Side-chain requirements of a nanobody designed against glycine cleavage system protein H

The target was a bacterial glycine cleavage system protein H, with the sequence: MLYSKTHEWFDKDANRIGITDHAQNALGDLTYIEILVEEGDEVSIGDEIAEIDSVKTSEVVYSPVSGIVASVNEDLEDSPQLINASAENEGWLVSFSSFDKNEDLMNSAAYETYRQEEH

The starting nanobody, numbered sequentially along its chain, was: QVQLQESGGGLVQPGGSLRLSCAASGSTISYYDMGWYRQAPGKQRELVAAITIGGSTKYADSVKGRFTISRDNAKNTVYLQMNSLKPEDTAVYYCTARLPFFSDYYWGQGTQVTVSS

Here is the predicted structure of the unmutated complex.
Amino acid sequence: MLYSKTHEWFDKDANRIGITDHAQNALGDLTYIEILVEEGDEVSIGDEIAEIDSVKTSEVVYSPVSGIVASVNEDLEDSPQLINASAENEGWLVSFSSFDKNEDLMNSAAYETYRQEEH
Amino acid sequence: QVQLQESGGGLVQPGGSLRLSCAASGSTISYYDMGWYRQAPGKQRELVAAITIGGSTKYADSVKGRFTISRDNAKNTVYLQMNSLKPEDTAVYYCTARLPFFSDYYWGQGTQVTVSS
């Protein structure tokens, strides 16, 4: 599992991305999510891939990798709280059929240090 | 920790222009949503302009069409171009940085803009 400074994760074995458990905790209870990409789309690192509304705020999720979208998590439209319950597993947002490695991603230990120093 | 330093403020006549700069250090701004707030004496601080990591912009109604926010990640700098300045634009202008998902803002020290005859 690799992590971005904007609090997205990338699972290179599953080819999936989402927001970190740390980010969903900060958001609070999710009320709505819109995935802004679909199968076949080409995305670049930093592109907007989702908009998330919670009871507290609205936020944009950015892609941690460049690649070609394979699928989006269809369960989230009806059940955005899957992200609250399982942000780094069942709460995945987008999967990729191919991707380019992002050298700026952090491992779990580096991300833990990073998120503590930002707070 | 990101640190922000504003510059470019001063005294200008109505109808004039100023360009504010916000130099960041300690971190790259490429991971932050950036913005400008202002506070006039005796008033609440208000958002003037914001620019996301992806480059989307937002403006207060009172400045739309006159002010432009931009970012230059390579120079680690954010700008506010202020045209057609009015006396009601007189305030201390603050640069801000925010990480997505969190309500905490990093603030600069502010730069005074005075629009007067």

All structures and binding changes described here were predicted by computation, and none was observed experimentally.

The first step combined D33F in CDR1 with D104L in CDR3, and predicted binding was weaker. The binder's D33 had lain near the like-charged target residue E59, while its D104 had only grazed target H119. Replacing both with hydrophobic residues removed that apparent repulsion, yet the variant could not be placed reliably on the target. Either mutation could have been responsible, and both were discarded.

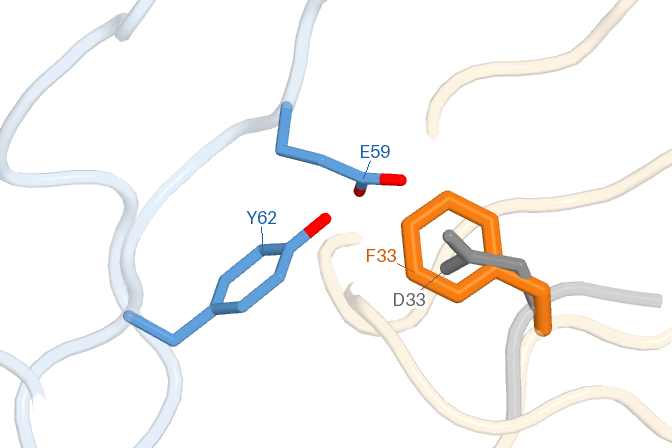
D33F is shown with target E59 and Y62, with the old side chain in gray, the new one in orange and target residues in blue. Here and below, any dashes link polar atoms that lie close in one sampled model; the text goes by what most predictions agree on, which may be fewer bonds.

Y31A, in CDR1, left predicted binding essentially unchanged. The tyrosine had rested against target loop residues K5 and T6. Alanine retained the contact with K5, and the binder's I53 now reached T6, which may have compensated for the missing ring. The starting sequence remained the best design so far.

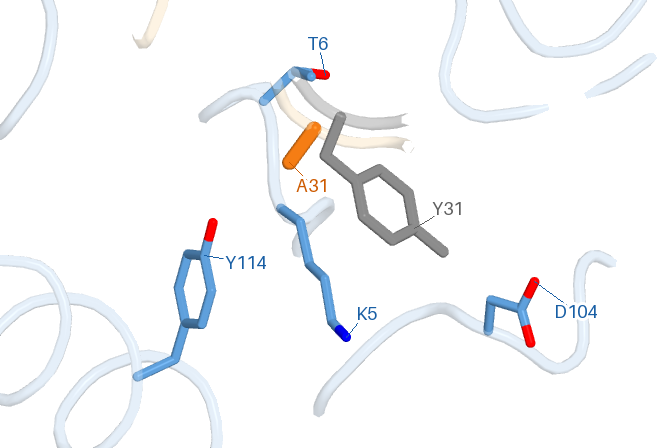
Y31A is shown with target K5, T6, D104 and Y114.

The adjacent mutation Y32N was predicted to be neutral and was not retained. Y32 had only brushed target E118, and asparagine made no consistent contact, suggesting that this position contributed little to the interface.

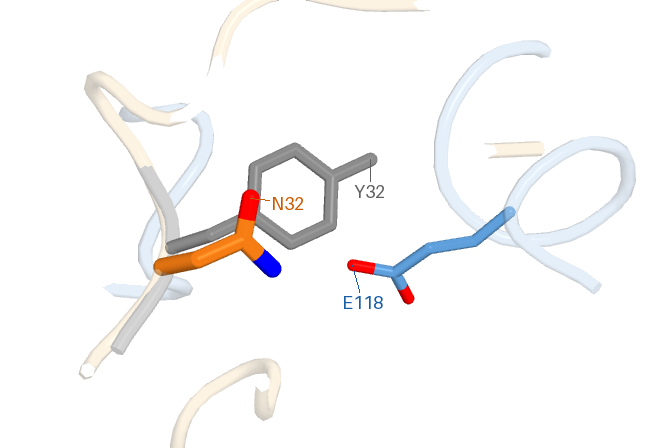
Y32N is shown with target E118.

In CDR2, T52N was computed to be highly favorable. Threonine had made only marginal contact with target E48 and Y62, whereas asparagine formed hydrogen bonds to both and lay against Y62. Its amide extends farther than the threonine hydroxyl and can both donate and accept hydrogen bonds, which probably suited it to bridging a carboxylate and a tyrosine. This variant became the best design so far.

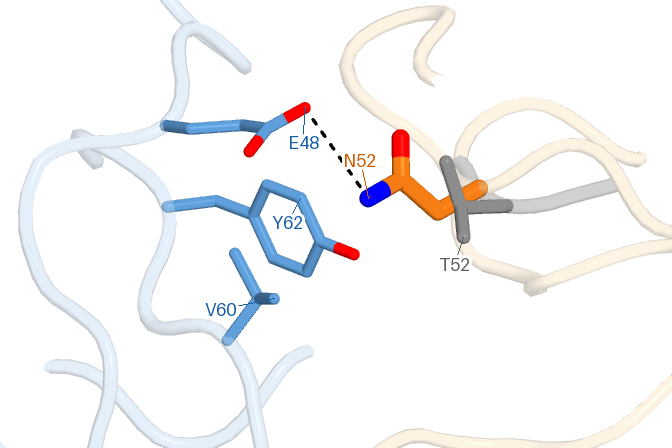
T52N is shown with target E48, V60 and Y62.

G55Y and S56I were then introduced together in CDR2, and predicted binding was reduced. Neither glycine nor tyrosine at position 55 engaged the target consistently. At position 56, serine had formed a hydrogen bond to target E48, which isoleucine could only graze. Loss of the hydroxyl was a plausible cause, although replacing the glycine might also have strained the loop. Neither mutation was kept.

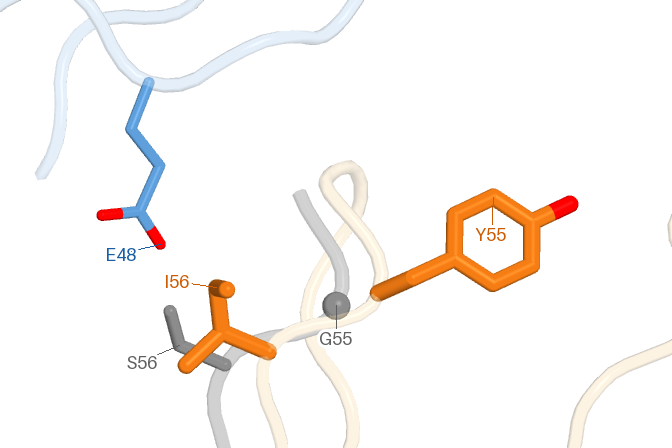
G55Y and S56I are shown with target E48.

S56D, tested alone, was predicted to be severely deleterious and was rejected. It exchanged the hydrogen bond to target E48 for a negative charge beside that same carboxylate. The binder's N52 also lost its hydrogen bond and packing with target Y62, and P100 lost contact with that ring. A new hydrogen bond from binder Y106 to the backbone of target E118 did not make up the difference. Repulsion at E48 appeared to have disturbed the surrounding interface.

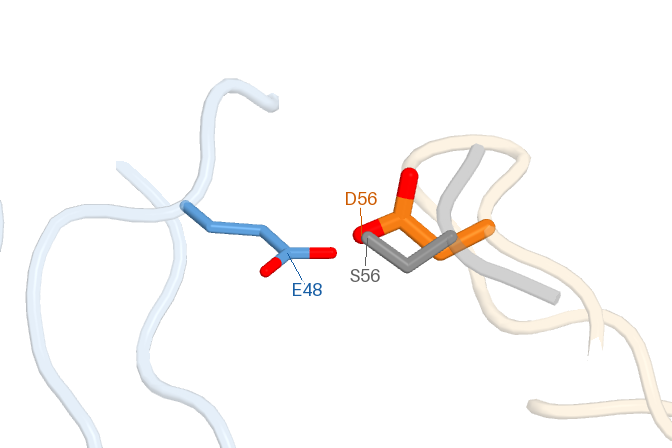
S56D is shown with target E48.

With G54D, in the same loop, predicted binding was much weaker, and the mutation was dropped. Glycine had sat at the edge of contact with target G46, E48 and Y62, but the variant had no dependable modelled position. Aspartate may have crowded this spot, been repelled by E48 or restricted a backbone conformation available to glycine.

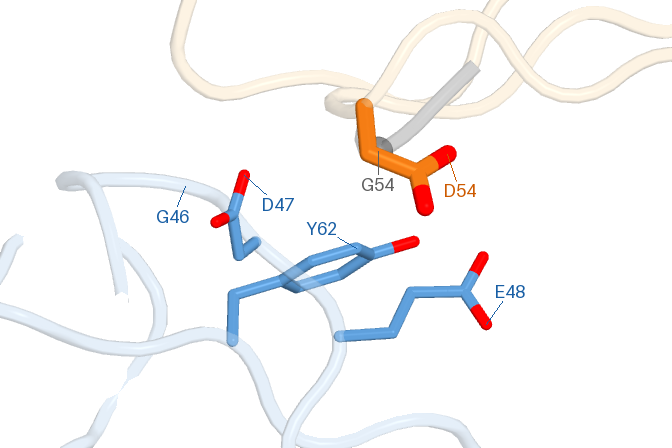
G54D is shown with target G46, D47, E48 and Y62.

The CDR3 mutation F101Y was predicted to be tolerated, with no clear gain. Phenylalanine had nestled among target H7, I19, A23, L27 and E59, with a backbone hydrogen bond to E59. Tyrosine preserved these interactions, also contacted V61 and formed a hydrogen bond to E8. The cost of removing water from its hydroxyl in a largely hydrophobic pocket may have offset the new bond. F101 was retained.

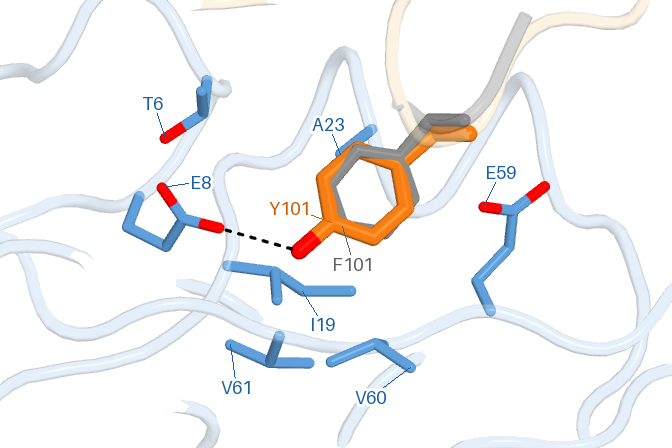
F101Y is shown with target T6, E8, I19, A23, E59, V60 and V61.

At the next position, F102M improved predicted binding. Phenylalanine had pressed against target H7, H22, A26 and H119, whereas methionine touched these residues and E118 only lightly. The contacts therefore did not explain the gain, although a flexible side chain may have been easier to accommodate than a rigid ring. The best design so far now carried T52N and F102M.

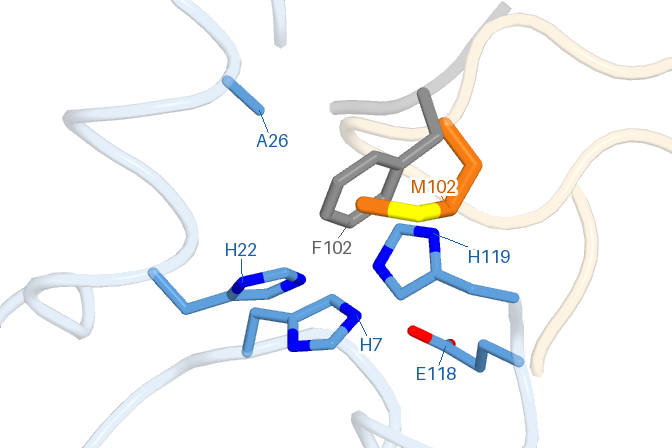
F102M is shown with target H7, H22, A26, E118 and H119.

The pairing of G54Y in CDR2 with F101K in CDR3 was computed to be strongly unfavorable. Where glycine had made little contact, tyrosine lay against target T6, I45, G46 and Y62. Lysine formed a salt bridge with target E8, made hydrogen bonds to the backbone of T6 and V60, and contacted I19, A23 and V61, but it lacked the phenylalanine's interactions with H7, L27 and E59. The binder shifted, its K58 gaining a salt bridge with target E48 while its Y31 left K5 and T6. Burial of a charge in the pocket or added bulk at position 54 could have outweighed the new contacts, and both mutations were abandoned.

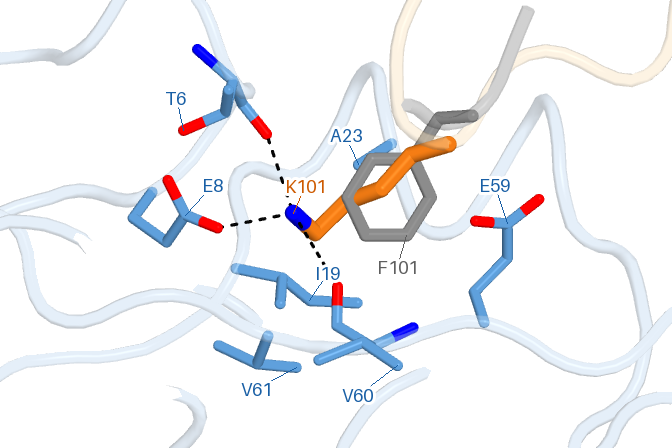
F101K is shown with target T6, E8, I19, A23, E59, V60 and V61.

Predicted binding was greatly reduced by P100Y in CDR3, so proline was kept. It had fitted against target T6 and Y62, and with tyrosine the arrangement of the complex became uncertain. The larger ring may not have fitted there, or the rigidity of proline may have been needed to present the neighboring F101 to its pocket.

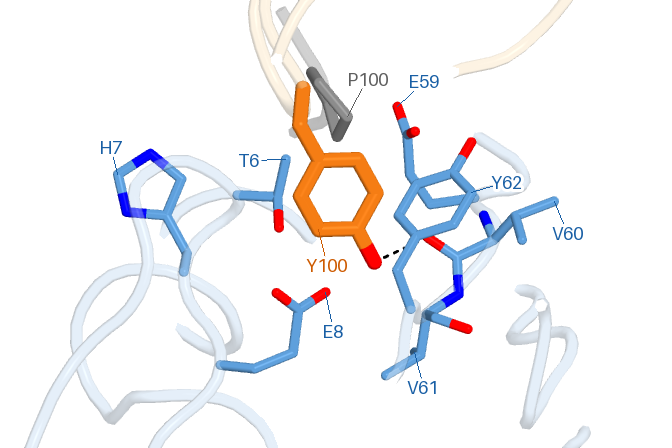
P100Y is shown with target T6, H7, E8, E59, V60, V61 and Y62.

S56T was predicted to be neutral, and the best design so far was unaltered. Like serine, threonine formed a hydrogen bond to target E48. Set beside the isoleucine and aspartate variants, this suggested that a small, uncharged hydrogen-bond donor suited the position, with room for an extra methyl group.

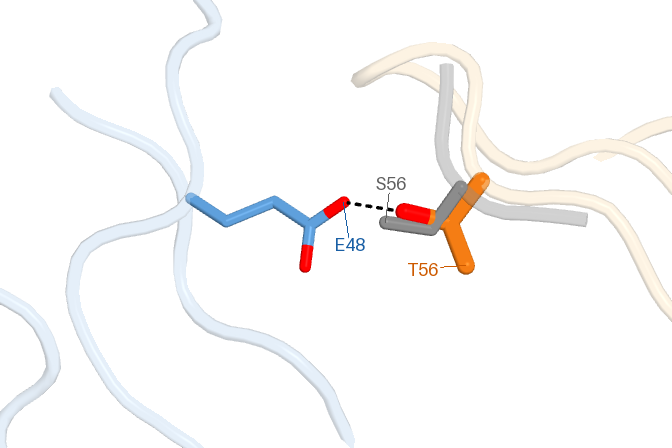
S56T is shown with target E48.

The next step combined S56Y in CDR2 with R98F in CDR3 and was predicted to be very damaging. S56 had supplied a hydrogen bond to target E48, and R98 a salt bridge to target E59. With aromatic rings in their place, no credible binding geometry emerged. Each mutation replaced a partner of an acidic residue, but their effects could not be separated, and neither was carried forward.

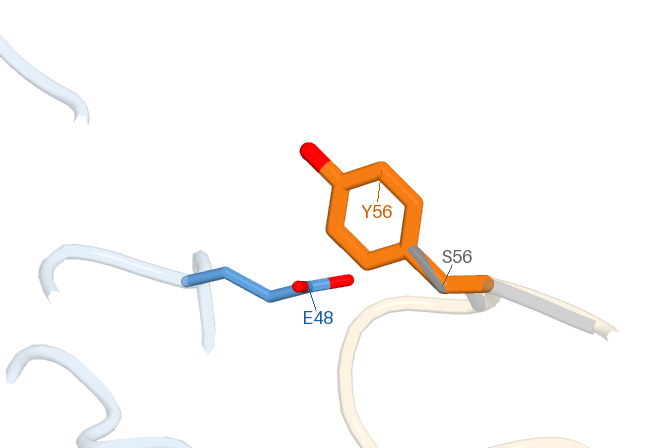
S56Y is shown with target E48, with the variant superimposed on the earlier design's pose.

For I53D in CDR2, predicted binding was far weaker, and the mutation was rejected. Isoleucine had provided a nonpolar contact with target Y62, whereas the aspartate variant could not be positioned with confidence. A carboxylate was probably a poor partner for the aromatic ring, particularly on a surface that already carried the charge of E48.

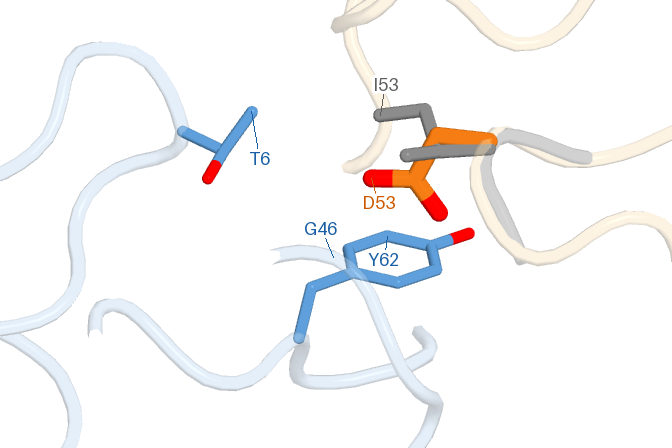
I53D is shown with target T6, G46 and Y62, with the variant overlaid on the earlier design's pose.

I53V left predicted binding about where it had been. Valine, like isoleucine, rested against target Y62, so hydrophobic character seemed to matter more here than exact side-chain length. I53 stayed in the best design so far.

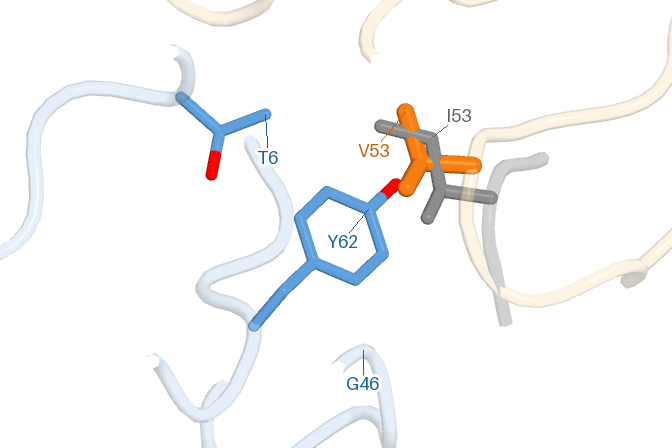
I53V is shown with target T6, G46 and Y62.

Y31F and D33F, made together in CDR1, were computed to be markedly unfavorable and were discarded. In the best design so far, Y31 contacted target K5 and T6 and formed a hydrogen bond to the target's D104. D33, although near target E59, formed a hydrogen bond to target Y62. Phenylalanine could supply neither bond, and the modelled complex was unreliable. Because Y31A had been tolerated and D33F had appeared in another unfavorable pair, D33F was the likelier cause, although it was never tested alone.

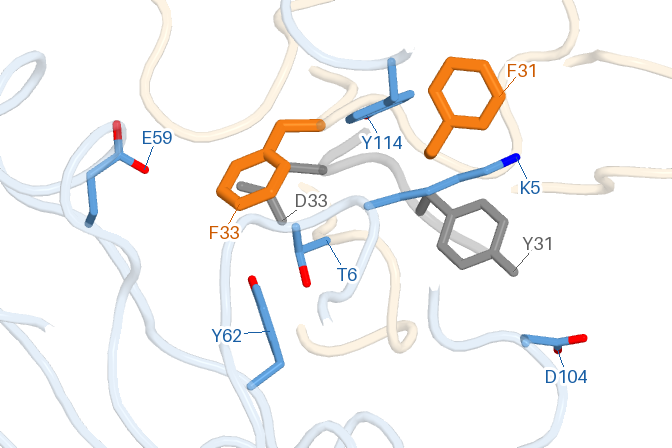
Y31F and D33F are shown with target K5, T6, E59, Y62, D104 and Y114.

The combination of Y31L in CDR1 and L99I in CDR3 was predicted to be beneficial. Leucine at position 31 kept the contact with target K5 but gave up both the contact with T6 and the hydrogen bond to target D104. Isoleucine at position 99 lay against target E118, as leucine had. No new contact accounted for the improvement, and neither mutation could be credited individually. Both were incorporated into the best design so far.

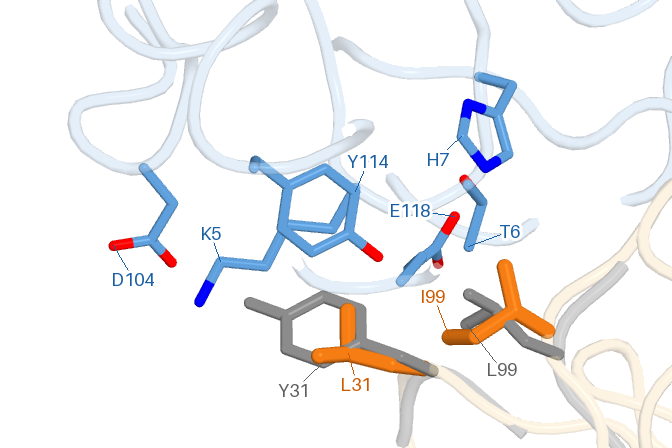
Y31L and L99I are shown with target K5, T6, H7, D104, Y114 and E118.

I99N was predicted to be highly deleterious and was not adopted. Isoleucine had leaned against target E118, while the asparagine variant had no well-defined placement. Since leucine and isoleucine had both been accommodated, the position probably required a nonpolar side chain, perhaps to meet the aliphatic part of the glutamate or to support the CDR3 loop.

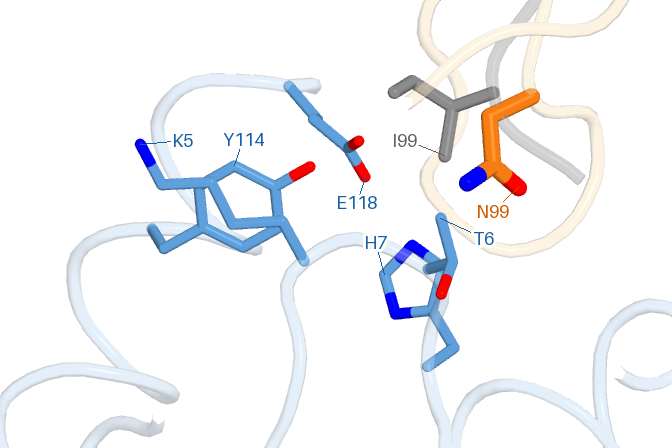
I99N is shown with target K5, T6, H7, Y114 and E118, with the variant superimposed on the earlier design's pose.

The best design overall carried Y31L, T52N, L99I and F102M. Its interface was modelled with confidence, and its predicted binding was much stronger than that of the starting nanobody. Its sequence was: QVQLQESGGGLVQPGGSLRLSCAASGSTISLYDMGWYRQAPGKQRELVAAINIGGSTKYADSVKGRFTISRDNAKNTVYLQMNSLKPEDTAVYYCTARIPFMSDYYWGQGTQVTVSS

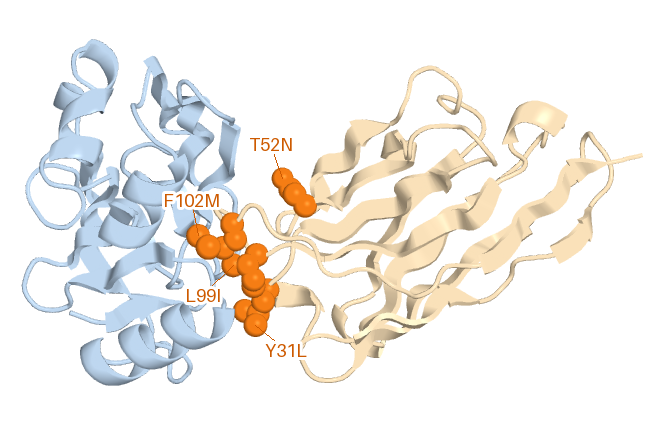
The final complex is shown with the target in pale blue, the binder in pale orange and the side chains that differ from the start as orange spheres.

Taken together, the predictions favored a binder that engaged two regions of this target. Around target E48 and Y62, they favored asparagine at binder position 52, serine or threonine at 56, isoleucine or valine at 53, and retention of glycine at 54. In the pocket lined by target H7, I19, A23 and L27, they favored phenylalanine or tyrosine at binder position 101, flanked by proline at 100 and methionine at 102, with an aliphatic residue at 99. Binder R98, paired with target E59, and D33, hydrogen-bonded to target Y62, appeared worth preserving, although both were altered only alongside other mutations. Positions 31 and 32 were more permissive.

The predictions disfavored negative charge at binder positions 53, 54 and 56, near the acidic E48, as well as asparagine at 99 and tyrosine at 100. Bulky residues at 33 or 54 to 56 and lysine at 101 were also suspect, on the evidence of paired mutations. Additional contacts did not by themselves ensure stronger predicted binding, and the one large gain came from a modest, uncharged side chain that formed hydrogen bonds to both E48 and Y62 of the target.